The chemotaxis protein CheX, from a Planctomycetaceae bacterium, presents a site where acidic side chains lie among isoleucines, leucines and prolines. An antibody must cover these nonpolar surfaces without stripping water from charges it cannot pair. All structures and binding effects here are computed estimates awaiting experimental confirmation.

Target: MTIDTSTMRQIISNVFDEMLGMPTAPLPDPCDDIVCERIVAAIRITGALDKQVVVEAPSQAAISIAETMFACSADELTEEEILDAVGEVVNMIGGNVKGMFEGDSKLSLPDVSEDNGPLNPPAGSEQAVTLVSGQPVLVWWQDLCAASV

Starting antibody Fv: VH: EVQLVESGGGVVQPGRSLRLSCAASGFTFSDYLMHWVRQAPGKGLEWVAVIWYDGNNKYYADSVKGRFTISRDNSKSTLYLQMNNLRAEDTAVYYCAREKYPYTDNTYNQNGPLDYWGQGTLVTVSS VL: QSVLTQPPSVSAAPGQKVTISCSGSSSIFRLLSYSWYQQLPGTAPKLLIYDNNKRPSGIPDRFSGSKSGTSATLGITGLQTGDEADYYCGTNLNAKGIFVFGGGTKLTVL

A model of the two together, with the target as the first chain:
Amino acid sequence: MTIDTSTMRQIISNVFDEMLGMPTAPLPDPCDDIVCERIVAAIRITGALDKQVVVEAPSQAAISIAETMFACSADELTEEEILDAVGEVVNMIGGNVKGMFEGDSKLSLPDVSEDNGPLNPPAGSEQAVTLVSGQPVLVWWQDLCAASV
Amino acid sequence: EVQLVESGGGVVQPGRSLRLSCAASGFTFSDYLMHWVRQAPGKGLEWVAVIWYDGNNKYYADSVKGRFTISRDNSKSTLYLQMNNLRAEDTAVYYCAREKYPYTDNTYNQNGPLDYWGQGTLVTVSS
Amino acid sequence: QSVLTQPPSVSAAPGQKVTISCSGSSSIFRLLSYSWYQQLPGTAPKLLIYDNNKRPSGIPDRFSGSKSGTSATLGITGLQTGDEADYYCGTNLNAKGIFVFGGGTKLTVL
């Protein structure tokens, strides 16, 4: 079972634009290098689906997501709240992916971390980059059988 | 060379209005976020406002919300600050500043530092 | 009161090293990059350090920056009398572009 990029972009737009009220736009050019501190949230879908979904959000985008979810200013937030917000984003995306396919599947809890290295999605993963409040948010996904090597 | 030149400062009475301009040259103005920053005499820097490249997204410091309006005219490469209902505590040198990273750069970064500054224009609010 | 706290002043003799600290008030500052600005007397601020530790073209390597946790440090070695200025840290808080400065540090070169 595959998730095409256009479908994933619709899911991303629904989560950010419609549910969170954060404007999205297509990236004007291919983005080969996103060099910034960012929050990485991963979720696994197991059972009838066997996939990993990962969101990588620049720290400033993650802060804006958390401001929206918690209805408070950046200086009122904690790092934990910001990580939790990106975890909720990947949980919402994973839930939408799971809901598109027949069969019994389970979502893991989100695994959230920080990264400041170059973007390095696994070879063979599929990806979509969307501007969320003007900043590039990367979503990539792959089959867990490919990832388990 | 990047240049930012502010104008429109002066002495005004409390409750009055003043409009500042910042003329930009040496870069593609419409690609950049632009900021106003002020500095009261003998005090530190205080961020005032930001406007996005297209003029549609604007954000303000709490101290000026509802009184100040940032705007831009990309066809004239000019940034503006409309200051209404001025108070004594608005007395400051006002700087315009450019945010370093252009929106159309293929190497996307987070919002960055303020890399170029004008020389400032003085606003004095006194009776 | 600034959400970025700097010492109000520091001093050192010519040729020495000085550091200037900048402390964020909350854990969010662990996630953000700091920049430093030099303001010579009677002039506009100038970008000195960005992205925690990078120098713009034309800034000598005796100026350095670092970050640990919620705190940033500006280091200046080989102090010169021309380094006497006010120094500000700053950071861009979010995708909106909301910016904050520290309260500033006056450097005196004895």

Numbering is sequential along each chain. Binder residues are marked VH or VL, and each variant is compared with the parent sequence, the best design up to that point.

## VH Asp105Arg/Asn109Thr

Neither VH Asp105 nor Asn109, both in CDR-H3, holds a steady target contact. By the model, the variant is more likely to bind, and it becomes the parent sequence. VH Arg105 grazes target Leu27 and Pro28, while VH Thr109 grazes target Ile34 and Gln135. These faint contacts explain little, though replacing a negative charge with a positive one may suit the acidic surface.

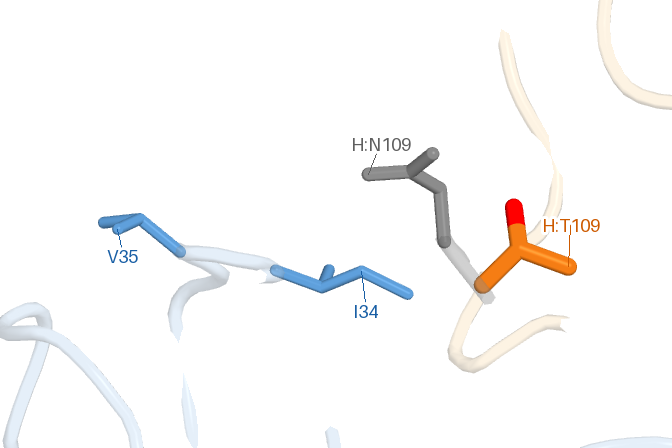
VH Asn109Thr near target Ile34 and Val35, with the old side chain gray, the new one orange and target residues blue. Here and below, any dashes link polar atoms that lie close in one sampled model; the discussion ignores those that don't recur across predictions.

## VH Thr107Ile/VL Leu32Arg

VH Thr107 brushes target Asp32 and Ile34. VL Leu32, in CDR-L1, rests against target Ile63 and hydrogen-bonds through its backbone to target Glu37. The model finds this variant far less likely to bind and cannot place it reliably. Putting a charge against Ile63 could be costly, but either substitution may be responsible.

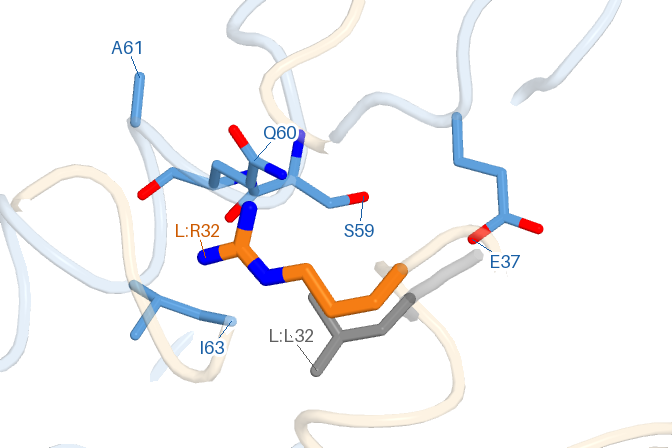
VL Leu32Arg laid onto the parent's pose, with target Glu37, Gln60 and Ile63.

## VH Tyr108Ile/Asn111Val

In CDR-H3, VH Tyr108 lies against target Pro136, and the backbone of VH Asn111 hydrogen-bonds to target Gln60. Predicted binding becomes much less likely, with no dependable pose. Losing the ring could matter, as could the constraint that two β-branched residues impose on the loop.

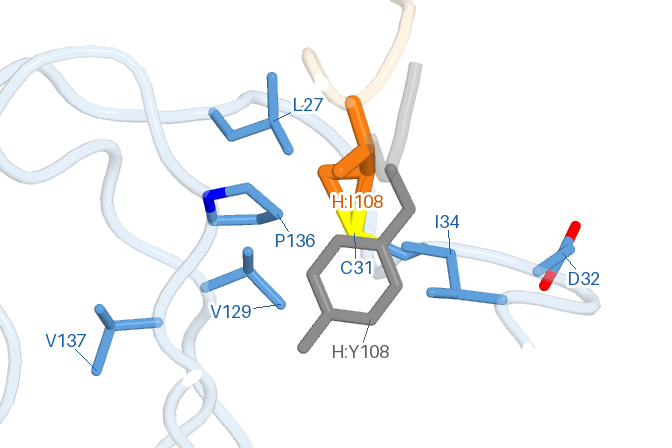
VH Tyr108Ile with target Leu27, Cys31 and Pro136.

## VH Thr104Val/Thr109Asp

VH Thr104 has no lasting target contact, and VH Thr109 only skims target Ile34 and Gln135. This pair is far less likely to bind, by the model, and its placement is uncertain. The old contacts do not explain the drop, though an added carboxylate may be repelled by the acidic site.

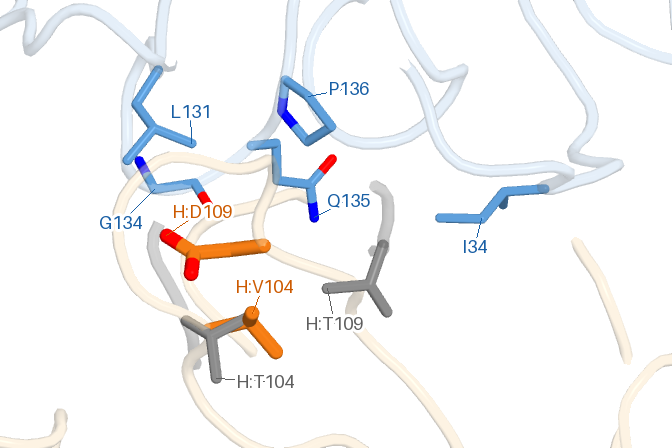
VH Thr104Val/Thr109Asp laid onto the parent's pose, with target Ile34, Gln135 and Pro136.

## VH Tyr108Lys

This substitution replaces the ring that covers target Pro136. The model rates the variant less likely to bind. VH Lys108 hardly reaches the proline, and VH Gln110 loses contact with target Pro58. A flexible, charged chain is probably a poor replacement for a flat aromatic face.

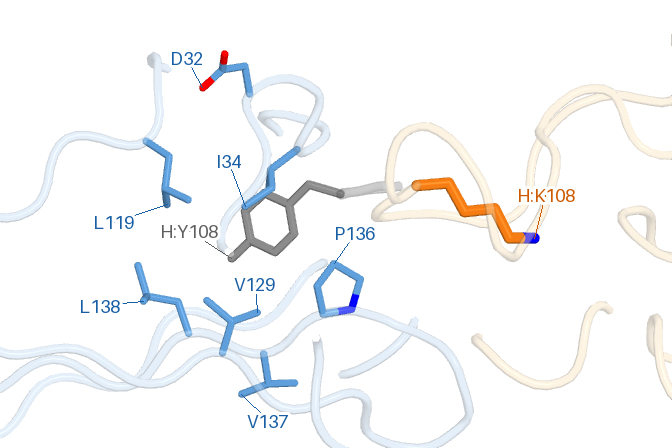
VH Tyr108Lys with target Asp32, Ile34 and Pro136.

## VL Asn92Thr/Leu93Arg

In CDR-L3, the backbone of VL Asn92 hydrogen-bonds to target Gln60, while VL Leu93 touches target Ala74. Binding is less likely, by the model. VL Thr92 leans on Gln60 without the hydrogen bond, and VL Arg93 exchanges the alanine contact for a salt bridge to target Asp75. That ion pair may not repay the lost interactions.

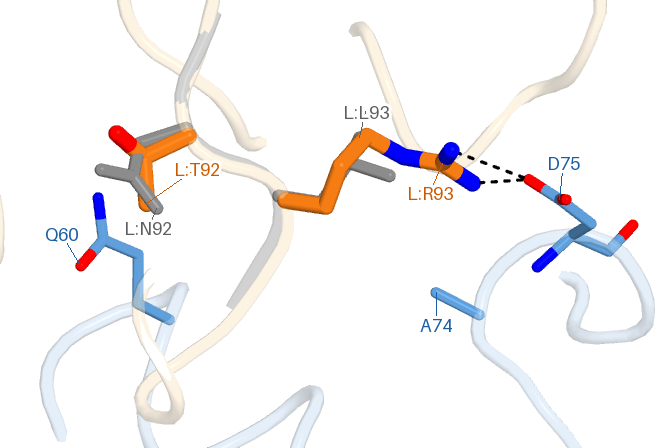
VL Asn92Thr/Leu93Arg with target Gln60, Ala74 and Asp75.

## VH Gln110Met/Asn111Phe

VH Gln110 sits against target Pro58 and Gln60, beside the backbone hydrogen bond from VH Asn111 to Gln60. The modelled chance of binding falls sharply. VH Met110 touches target Cys36 instead, and VH Phe111 meets Gln60 without hydrogen bonding. Nonpolar side chains may leave the glutamine's amide without a partner.

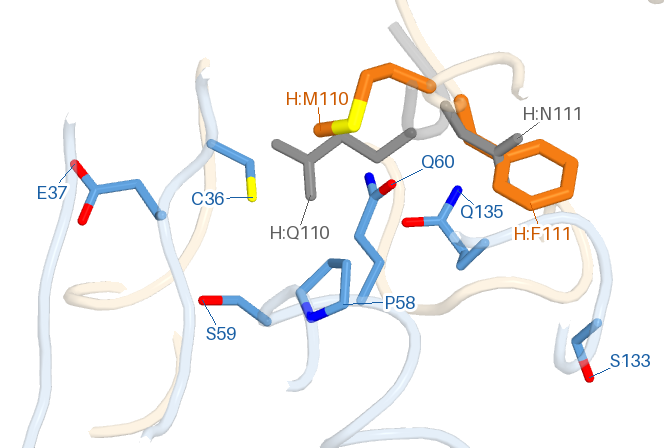
VH Gln110Met/Asn111Phe with target Cys36, Pro58 and Gln60.

## VL Asn92Thr

VL Asn92, whose backbone bonds to target Gln60, now changes alone. The model judges this variant more likely to bind, making it the parent sequence. VL Thr92 keeps the bond and also nestles against Gln60, which suggests that VL Arg93 was the liability in the earlier pair.

CDR-H3 may contribute too: VH Asn106 and Tyr108 gain backbone hydrogen bonds to target Asp32 and Asp33, respectively, and VH Thr107 meets Asp33. Meanwhile, VH Gln110 leaves target Pro58, and VL Lys67 loses its salt bridge to target Glu37.

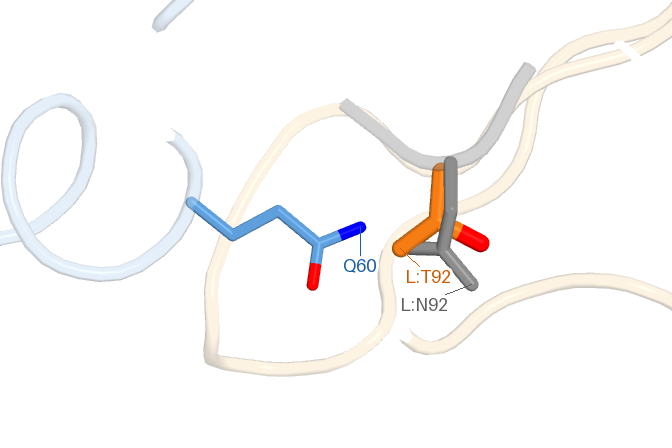
VL Asn92Thr beside target Gln60.

## VL Leu93Val

VL Leu93 makes a nonpolar contact with target Ala74. With valine, the variant is about as likely to bind, by the model, and the parent sequence stays. The shorter side chain still reaches Ala74, so modest hydrophobic bulk seems sufficient here.

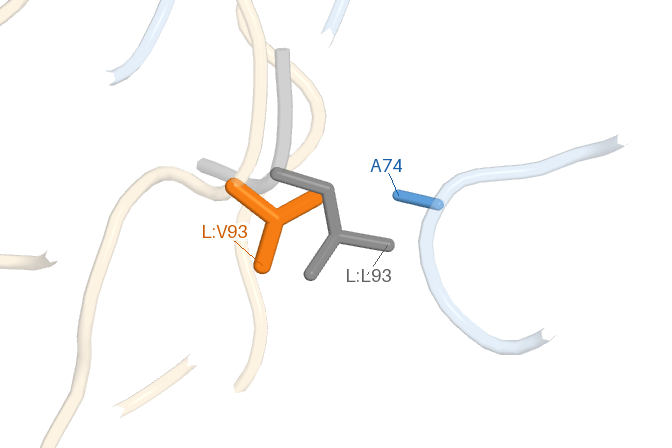
VL Leu93Val beside target Ala74.

## VH Leu33Asn/Asn106Ser

VH Leu33, in CDR-H1, has no stable target contact. VH Asn106 lies against target Asp32, their backbones hydrogen-bonded. Binding becomes more likely in the model, and both substitutions enter the parent sequence. VH Ser106 keeps the backbone link and adds a side-chain hydrogen bond to Asp32, although VL Thr92 loses its bond to target Gln60. The hydroxyl is a plausible contributor, but VH Asn33, still without steady contact, could act indirectly.

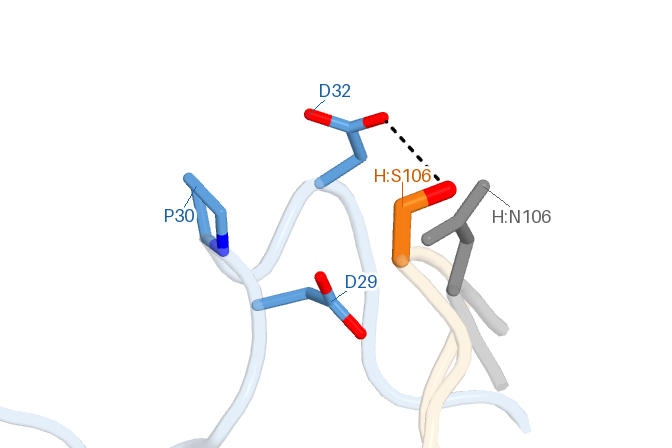
VH Asn106Ser with target Asp29, Pro30 and Asp32.

## VH Ser106Gly/VL Arg30Phe

VH Ser106 hydrogen-bonds to target Asp32, and VL Arg30, in CDR-L1, forms salt bridges with target Glu79 and Glu114. The variant is much less likely to bind, according to the model. VH Gly106 retains only the backbone link, VL Phe30 covers the glutamates without balancing their charge, and VH Tyr108 loses a contact with target Leu131. Removing partners from acidic groups in both places probably hurts.

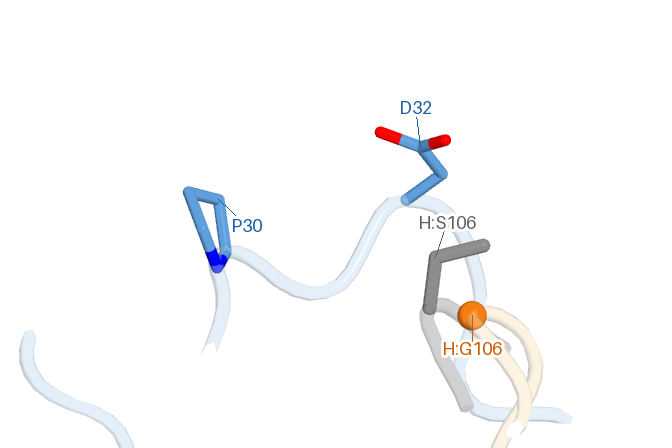
VH Ser106Gly with target Pro30 and Asp32.

## VL Ala95Glu

VL Ala95, in CDR-L3, touches target Gln135, and its backbone hydrogen-bonds to target Gln60 and Ser64. The model makes binding far less likely and settles on no trustworthy pose. Such a close backbone approach probably leaves little room for a longer, charged side chain.

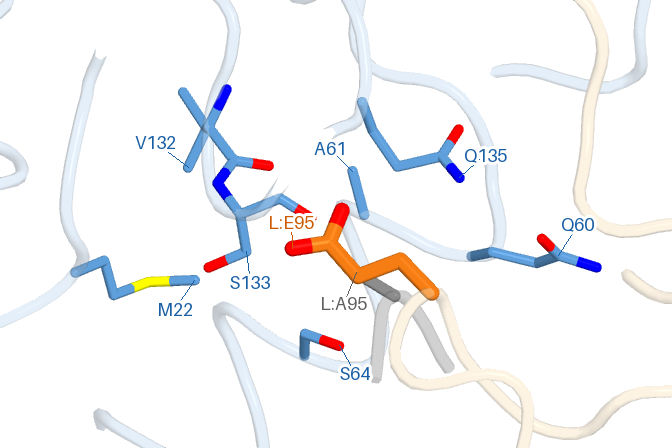
VL Ala95Glu with target Gln60, Ser64 and Gln135.

## VH Tyr103Asn/VL Leu31Thr

VH Tyr103, in CDR-H3, covers target Pro28 and Leu131. VL Leu31, in CDR-L1, fits among target Ile39, Glu79, Ile82 and Glu114, with a backbone hydrogen bond to target Ser59. By the model, this pair is far less likely to bind, and no convincing complex emerges. Smaller polar residues presumably leave both nonpolar patches poorly covered, though their effects cannot be separated.

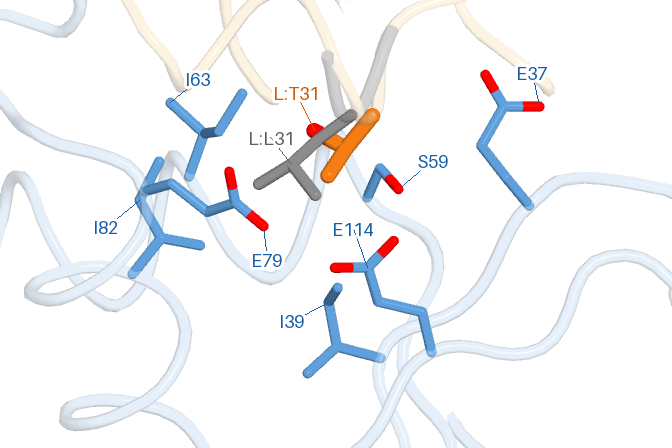
VL Leu31Thr laid onto the parent's pose, with target Ile39, Ser59 and Ile82.

## VL Leu31Arg

VL Leu31, lodged between the target's isoleucines and glutamates, is the only residue replaced. The result is less likely to bind, by the model. VL Arg31 forms salt bridges with target Glu37, Glu79 and Glu114 and still meets Ile39 and Ser59, but loses Ile82.

Elsewhere, VL Val3 reaches target Asp75 and VL Thr92 regains its bond to target Gln60, while VH Ser106 loses its backbone link to target Asp32 and VH Tyr108 leaves target Leu27 and Cys31. The new ion pairs apparently cannot offset the poorer nonpolar fit and looser CDR-H3.

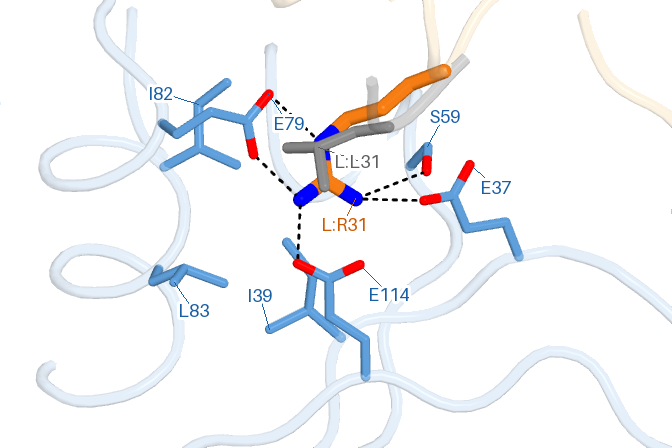
VL Leu31Arg with target Glu37, Ile39, Glu79, Ile82 and Glu114.

## VH Tyr103Gln/VL Leu31Asp

These substitutions replace the VH ring on target Pro28 and Leu131 and the VL leucine against target Ile39 and Ile82. The modelled likelihood of binding drops steeply, and the pose is unresolved. Both remove hydrophobic surface, and VL Asp31 would also face target Glu79 and Glu114, probably adding repulsion.

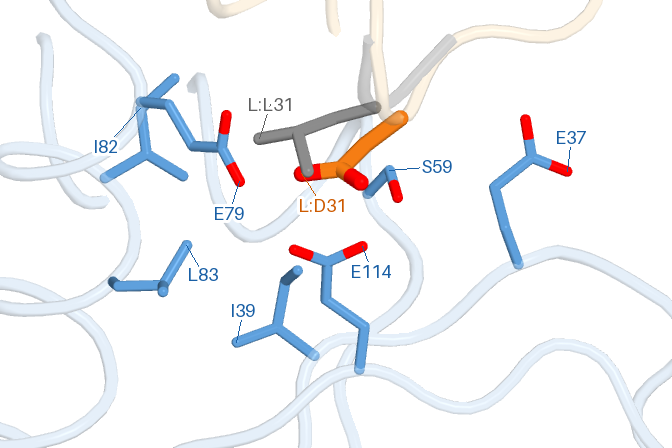
VL Leu31Asp laid onto the parent's pose, with target Ile39, Glu79, Ile82 and Glu114.

## What the predictions favor

The best design carries VH Leu33Asn/Asp105Arg/Asn106Ser/Asn109Thr and VL Asn92Thr. By the model, it is far more likely to bind than the starting antibody, and its interface is confidently predicted.

Final sequence: VH: EVQLVESGGGVVQPGRSLRLSCAASGFTFSDYNMHWVRQAPGKGLEWVAVIWYDGNNKYYADSVKGRFTISRDNSKSTLYLQMNNLRAEDTAVYYCAREKYPYTRSTYTQNGPLDYWGQGTLVTVSS VL: QSVLTQPPSVSAAPGQKVTISCSGSSSIFRLLSYSWYQQLPGTAPKLLIYDNNKRPSGIPDRFSGSKSGTSATLGITGLQTGDEADYYCGTTLNAKGIFVFGGGTKLTVL

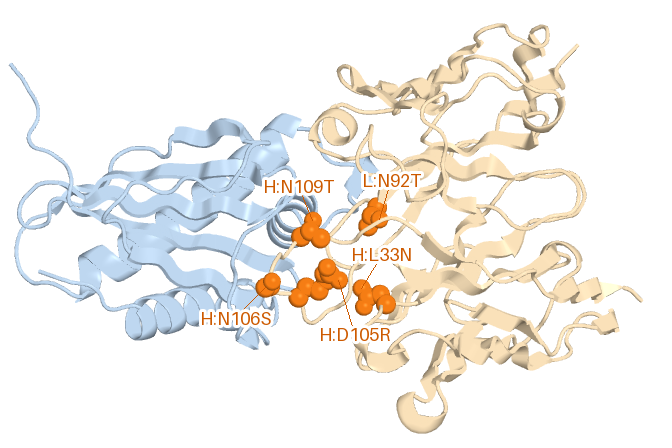
The final complex, with the target pale blue, the binder pale orange and side chains that differ from the start as orange spheres.

The predictions favor nonpolar cover for the target's hydrophobic patches. Aromatic VH Tyr103 and Tyr108 lie across target Pro28 and Leu131, with Tyr108 extending to Pro136. VL Leu31 fits target Ile39 and Ile82, VL Leu32 meets target Ile63, and either leucine or valine serves at VL 93.

Polar partners complete the modelled interface: VL Arg30 for target Glu79 and Glu114, VH Ser106 for target Asp32, and VH Gln110 and Asn111 for target Gln60. Compact VL Thr92 and Ala95 also suit the approach to Gln60. The evidence is most direct at VH 108 and VL 31, 92, 93 and 95, where substitutions are made singly.

The model disfavors added carboxylates near this acidic site, bulk at VL 95, and trading nonpolar contacts for positive charge, even when a salt bridge results.